The target was the bacterial long-chain-fatty-acid–CoA ligase FadD13, modelled with this sequence: MIISGGENVYSAEVESAISLMPGVAEVAVIGIPDSQWGECVHAIVVPRPGANLTVEAVIEHCATQIAGYKCPRTVEFRDTPLPQSGPGKVLKRQLREPFWRTHSAVSRSGSSSSG

The starting design was a 64-residue minibinder: QDFSGLPVDEDLFYDTRERYEYARRLYREKRRAGKLSRQQRRYYYTMRRRYRAVRRIYRALLAQ

The predicted pose of the binder on its target:
């Protein structure tokens, strides 16, 4: 669950809306740091081969399906499958890490060991 | 048995802690600058409440 402007945004609802778009192969919706809203909605989209998706098209599509504050503020396109821990279980922690590492670099130094 | 099958697991705990630490830093920076918005305040208290709840459940599971 993402907290944007103090509002709850459920990533599954946003993912469902984006999944309706022709040309979307995979989607993951995460919260990323935003100094104005706390967090904002970020969509990571894997297009189908040959699809011509744009940031604007994704946002416009979401605006027809869900309330405006739930729509992605930013969209990222990837050409490789999203990381998964099991069938249908996208590893959102790995997707969030680059965005949150920048905002917590000092606190991360003590937890670099992997088990 | 397996912590990965519980509603609160290690990943949720560390993700929630990281978001709370960010929220606290943002809150303090904006308050110190005299620029703390209603949305930023709500975000901080929401994340503090979530972190405290998740931490309580996670610590209880570890104590079993």
């Amino acid at each position: 669950m993402i907290i944007s402007g103090g509002e709850n945004v459920y990533s599954a609802e946003v993912e469902s809306a984006i999944s309706l778009m022709p040309g979307v192969a995979e989607v993951a919706v995460i919260g990323i740091p935003d100094s104005q809203w706390g967090e904002c909605v970020h969509a990571i989209v894997v297009p189908r081969p040959g699809a011509n998706l744009t940031v604007e098209a994704v946002i416009e599509h979401c605006a027809t399906q869900i309330a405006g504050y739930k729509c992605p503020r930013t969209v990222e396109f990837r050409d490789t499958p999203l990381p998964q821990s099991g069938p249908g279980k996208v590893l959102k922690r790995q997707l969030r890490e680059p965005f949150w590492r920048t905002h917590s670099a000092v606190s991360r130094s003590g937890s670099s060991s992997s088990g | 048995q397996d912590f990965s099958g519980l509603p609160v697991d290690e990943d949720l705990f560390y993700d929630t802690r990281e978001r709370y630490e960010y929220a606290r830093r943002l809150y303090r920076e904006k308050r110190r600058a005299g620029k703390l918005s209603r949305q930023q305040r709500r975000y901080y208290y929401t994340m503090r409440r979530r972190y405290r709840a998740v931490r309580r459940i996670y610590r209880a599971l570890l104590a079993q």

The site combined the target's first residues, M1 to Y10, the strand and loop segment from P33 to E39, and helical residues including R93, R96, W100 and H103. The binder met it with two helices, the first reaching the helical patch and both reaching the strands and loops. Every structure and outcome here is a prediction, with no affinity measurements behind it.

## E18L and S37V

We began with two binder replacements, E18L in the first helix and S37V in a loop. E18 had grazed the target's W100 and S104, and S37 its Q36. The variant ranked worse than the start. It yielded no reliable binding pose, and the effects of the two changes could not be separated.

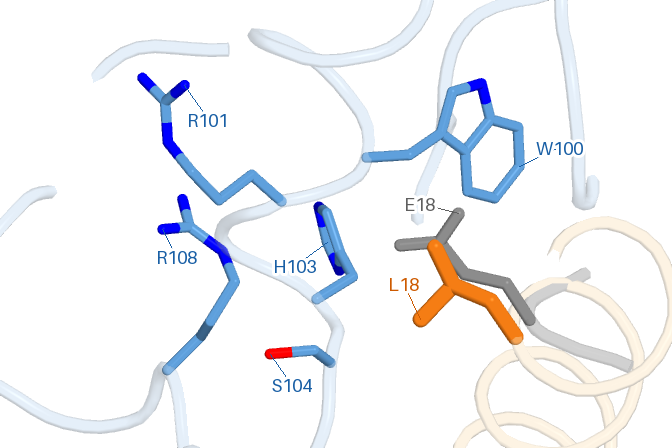
E18L near target W100, R101, H103, S104 and R108, with the old side chain gray, the new one orange and the target's residues blue. In every panel, a dashed line is a polar contact in that particular model; only those that persist from model to model count as bonds in the text.

## E18L

Next came E18L alone, removing the same light contacts with W100 and S104. Predicted binding was reduced. The leucine did pack against target V106, but that may have been poor compensation for losing a charge at a largely polar edge.

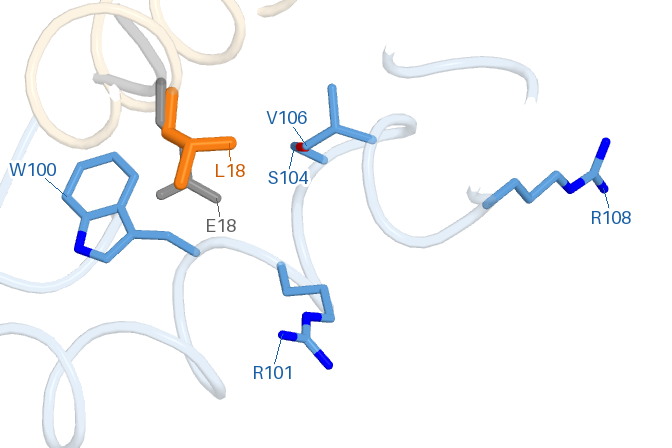
E18L beside target W100, R101, S104, V106 and R108.

## T46Q

In the binder's second helix, T46 rested against target I3. Replacing it with glutamine was predicted to improve binding. Q46 kept the I3 contact, added packing against target G6 and hydrogen-bonded to that glycine's backbone. The longer side chain probably brought a polar group within reach of exposed main chain. T46Q became the running best.

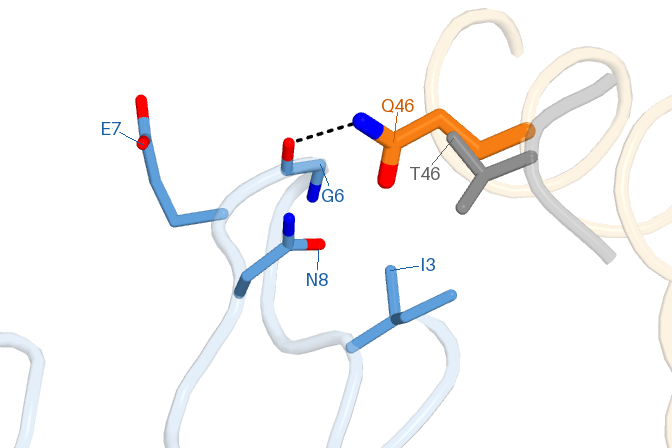
T46Q with target I3, G6, E7 and N8.

## L12M

L12, in the binder's first helix, had no lasting contact with the target. With methionine there, predicted binding was essentially unchanged. M12 made no steady contact either, so the interface presumably had little to notice. Leucine stayed.

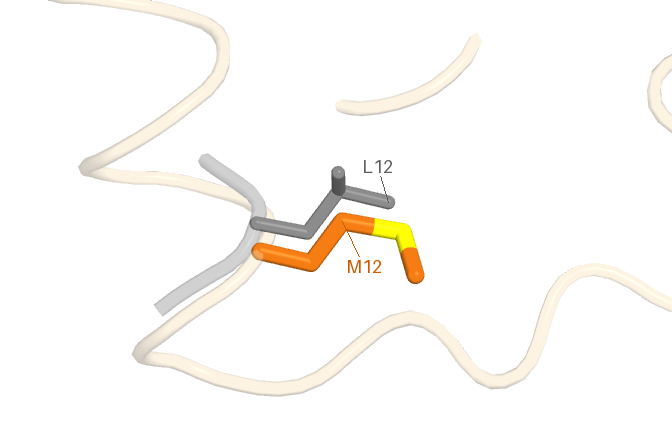
L12M, with no target residue close enough to be drawn.

## S37D

Back in the binder's loop, S37D put an acid in place of the serine that brushed target Q36. This ranked far worse, and no convincing pose emerged. So faint a contact did not explain the loss, though the loop may have needed serine for its local shape.

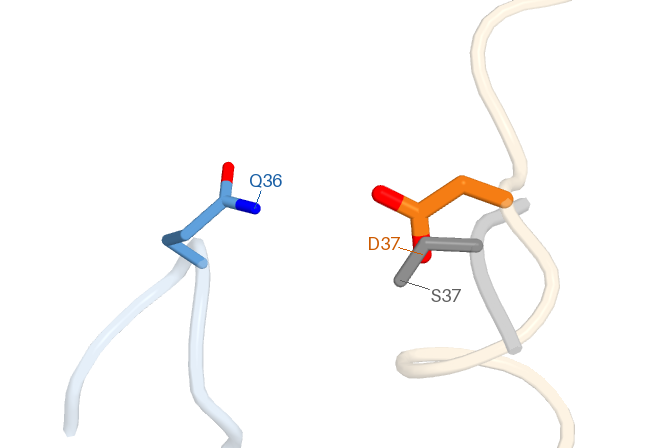
S37D next to target Q36.

## E18D

E18D kept the binder's negative charge but shortened the side chain that skimmed target W100 and S104. Predicted affinity was much lower. D18 only grazed target S107, which hardly accounted for the drop. Aspartate favors helices less than glutamate does, so with the leucine result in mind, we might infer that this position needed both charge and a good fit to the helix.

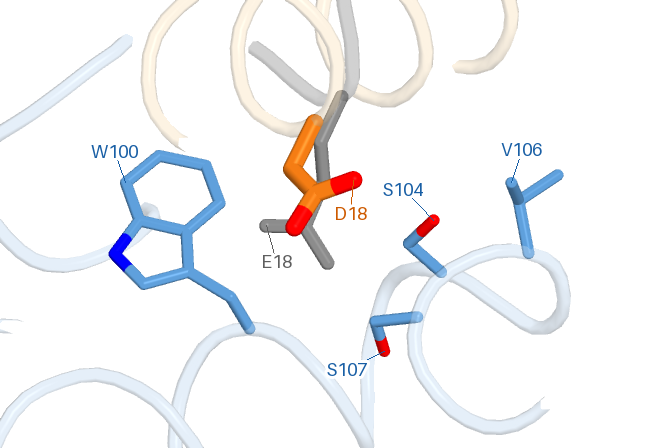
E18D among target W100, S104, V106 and S107.

## L26F

L26, in the binder's first helix, packed against target S35. Enlarging it to phenylalanine was predicted to impair binding. The ring touched target S35 and G38, and binder K30 and R42 gained hydrogen bonds to the target backbone. However, binder Q40 shifted its bond from S35 to Q36, and binder D15 lost its salt bridge to target R93. The extra bulk may have nudged the whole binder out of position.

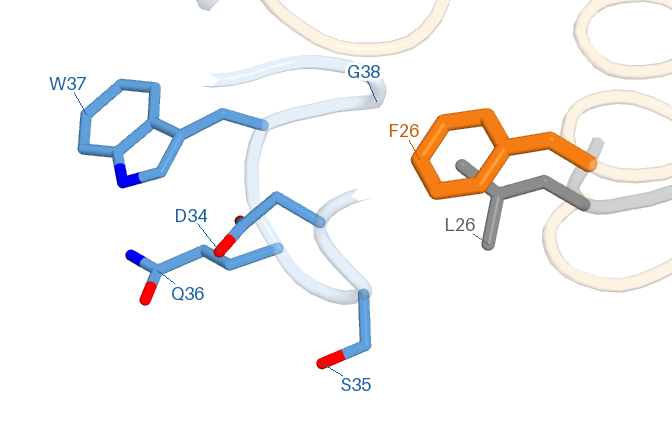
L26F against the target segment from D34 to G38.

## Y22K

Binder Y22 packed against target P33, G38, W100 and H103 and hydrogen-bonded to the backbones of D34 and G38. With lysine in its place, predicted binding was sharply reduced. The model no longer settled on a dependable pose. A flexible, charged chain probably could replace neither the broad ring nor its well-placed hydroxyl.

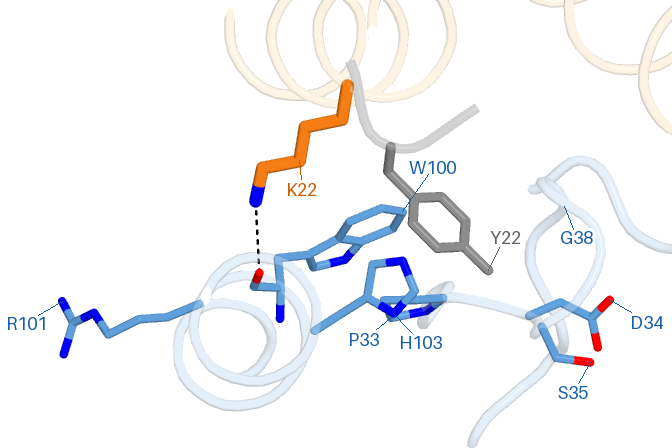
Y22K with target P33, D34, S35, G38, W100 and H103.

## R42L and Y43E

This variant changed two neighbors in the binder's second helix. R42 had lain against target G6, while Y43 had packed on target I3, G38 and E39 and hydrogen-bonded to E39. The pair ranked far worse and left the pose uncertain. Trading a ring for an acid beside the target's E39 plausibly hurt, but neither replacement was tested alone.

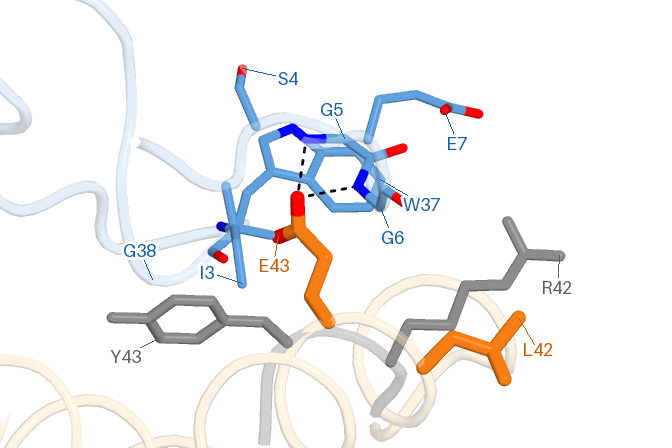
R42L and Y43E facing target I3, G5, G6, E7, W37 and G38.

## R19K and K30N

Both replacements lay in the binder's first helix. R19 had formed a salt bridge with target E39, hydrogen-bonded to the M1 backbone and packed on W100, whereas K30 had just brushed S35. Predicted affinity was far lower, with no trustworthy pose. Lysine might struggle to make all of arginine's contacts at once, although K30N could also have contributed.

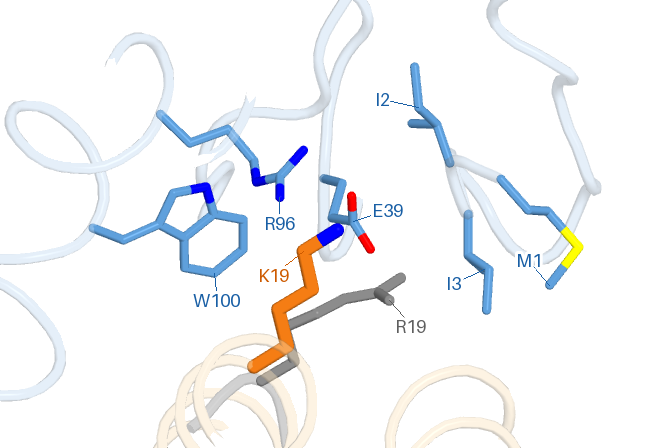
R19K near target M1, I3, E39, R96 and W100.

## Q39S

Binder Q39, in the second helix, packed against target G5 and W37. Shortening it to serine left predicted binding about the same. S39 touched both residues, and binder R42 gained a hydrogen bond to the target's G6 backbone. The packing apparently did not require a long side chain. Glutamine was retained.

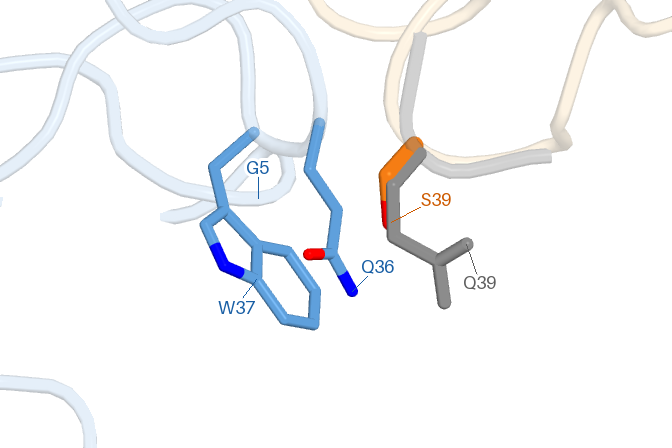
Q39S beside target G5, Q36 and W37.

## K30A

K30A trimmed away the binder lysine that lightly touched target S35. The variant ranked worse. Alanine made no steady contact, and binder Y22 lost its packing on target G38, although binder R42 gained a bond to the G6 backbone. The lysine may have helped seat the first helix against the target loop.

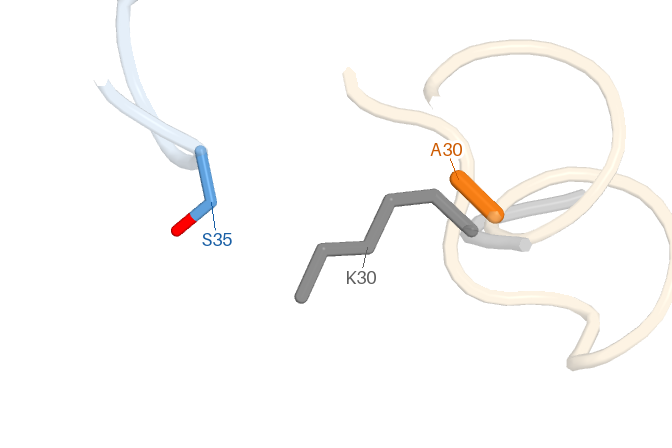
K30A near target S35.

## M47I

M47, in the binder's second helix, packed against target I3. Predicted affinity was higher with isoleucine there. Yet I47 only grazed I3, so the contacts did not explain the gain; a less flexible hydrophobic side chain may have been easier to accommodate. M47I joined T46Q in the running best.

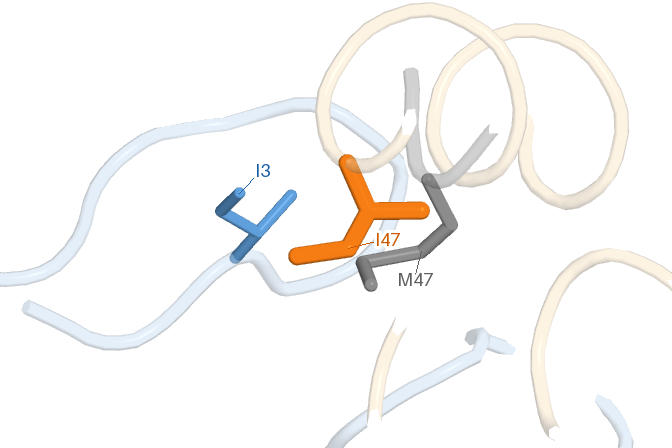
M47I next to target I3.

## Y22F and Q39D

Y22F removed the binder hydroxyl that bonded to the target's D34 and G38 backbones, while Q39D placed an acid at the binder position touching G5 and W37. Together they were predicted to impair binding. Both new residues kept the old packing, and binder D15 gained packing on target R93, but the two hydrogen bonds disappeared. Their loss was the likelier cause, though the aspartate could not be excluded.

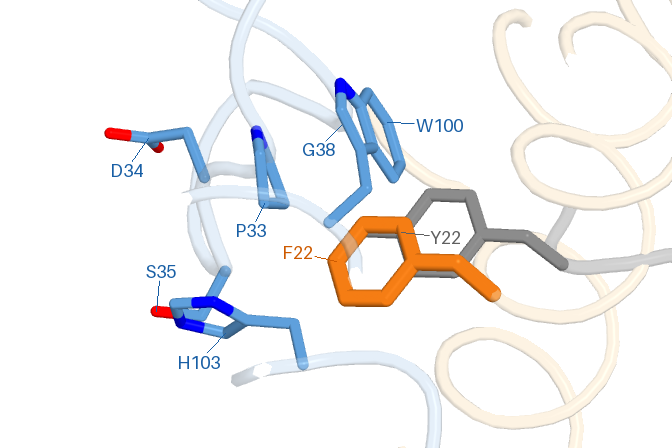
Y22F with target P33, D34, S35, G38, W100 and H103.

## P7D and Q40N

Binder P7 sat in a loop without steady target contact, and Q40, in the second helix, hydrogen-bonded to the target's S35 backbone. With P7D and Q40N, predicted binding was improved. D7 still made no steady contact, but N40 bonded to the backbones of both S35 and Q36, and binder K30 now packed on S35. The shorter amide may have fitted this loop better, although its effect was not isolated. Both replacements entered the running best.

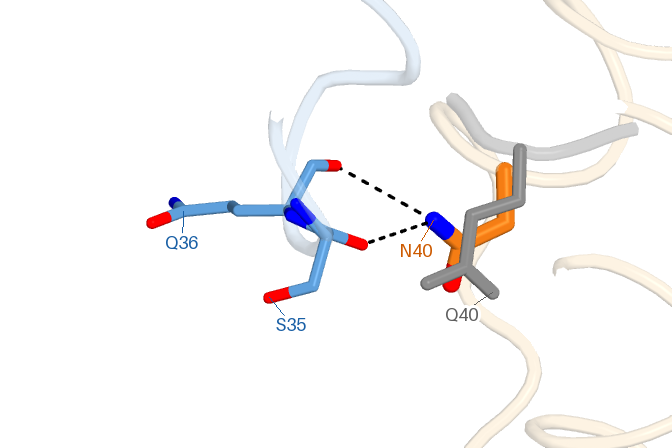
Q40N beside target S35 and Q36.

## L26N

L26N exchanged the binder leucine lying against target S35 for a smaller, polar residue. It ranked far worse. N26 scarcely reached S35, binder Y22 lost both its packing and its hydrogen bond with target G38, and binder N40 lost its bond to Q36. Alongside the phenylalanine result, this suggested that leucine's size and nonpolar surface kept neighboring contacts aligned.

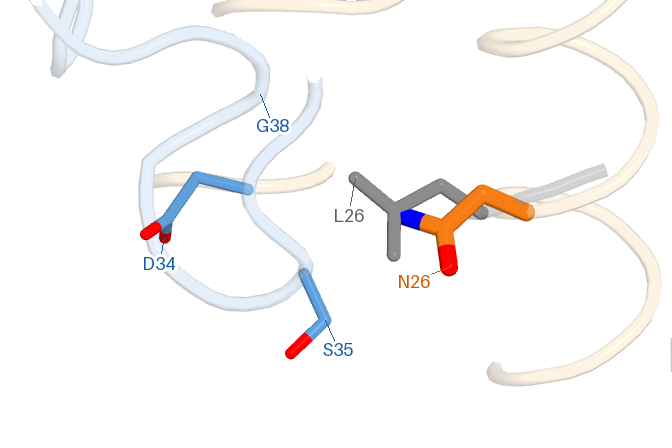
L26N near target D34, S35 and G38.

## Q39E

Q39E gave a negative charge to the binder side chain touching target G5 and W37. Predicted binding was practically unchanged. The glutamate kept both contacts, as serine had, suggesting a position tolerant of different polar residues. The running best kept glutamine.

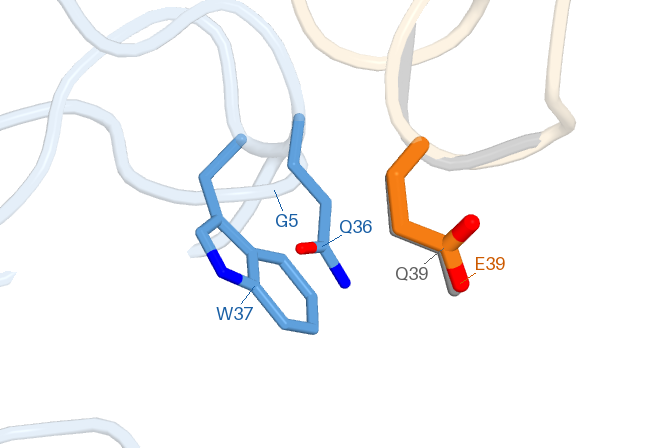
Q39E with target G5, Q36 and W37.

## The resulting design

The best design overall carried P7D, Q40N, T46Q and M47I: QDFSGLDVDEDLFYDTRERYEYARRLYREKRRAGKLSRQNRRYYYQIRRRYRAVRRIYRALLAQ

It ranked far better than the start, with a confidently predicted interface. In this model, binder I47 packed on target I3, and Q46 hydrogen-bonded to target N8 while still packing on I3 and G6.

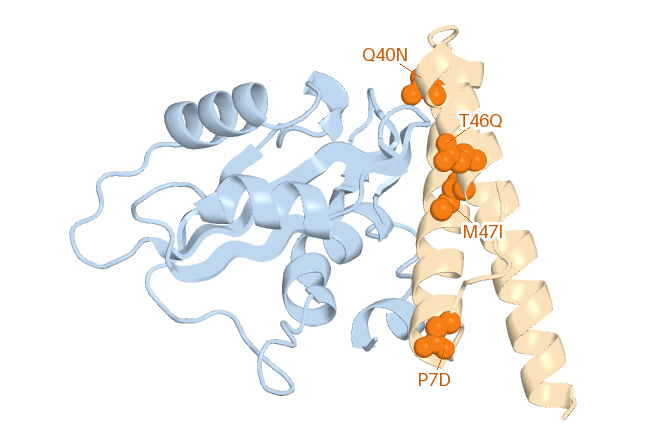
The whole final complex, with the target pale blue, the binder pale orange and side chains that differ from the start as orange spheres.

## What the target wanted

On the binder's first helix, the predictions favored tyrosine at 22, with its ring against target P33, W100 and H103 and its hydroxyl reaching backbone. Leucine at 26 and lysine at 30 suited target S35, and glutamate was preferred at 18. Binder R19 paired with target E39, and binder D11 and D15 with the target's R93 and R96, although none of these three was varied alone.

On the second helix, the predictions favored amides that reached the target's strands and loops: glutamine at 46 and probably asparagine at 40. Isoleucine suited 47, beside target I3. Binder R42 and Y43 also carried the interface and looked worth keeping, on the evidence of one paired change. Binder positions 12 and 39 offered some freedom.

The predictions argued against losing the ring at binder position 22, making 26 bulkier or polar, and putting aspartate at 18 or 37. Even residues that hardly touched the target could matter to predicted binding, and added contacts were no guarantee of a better design.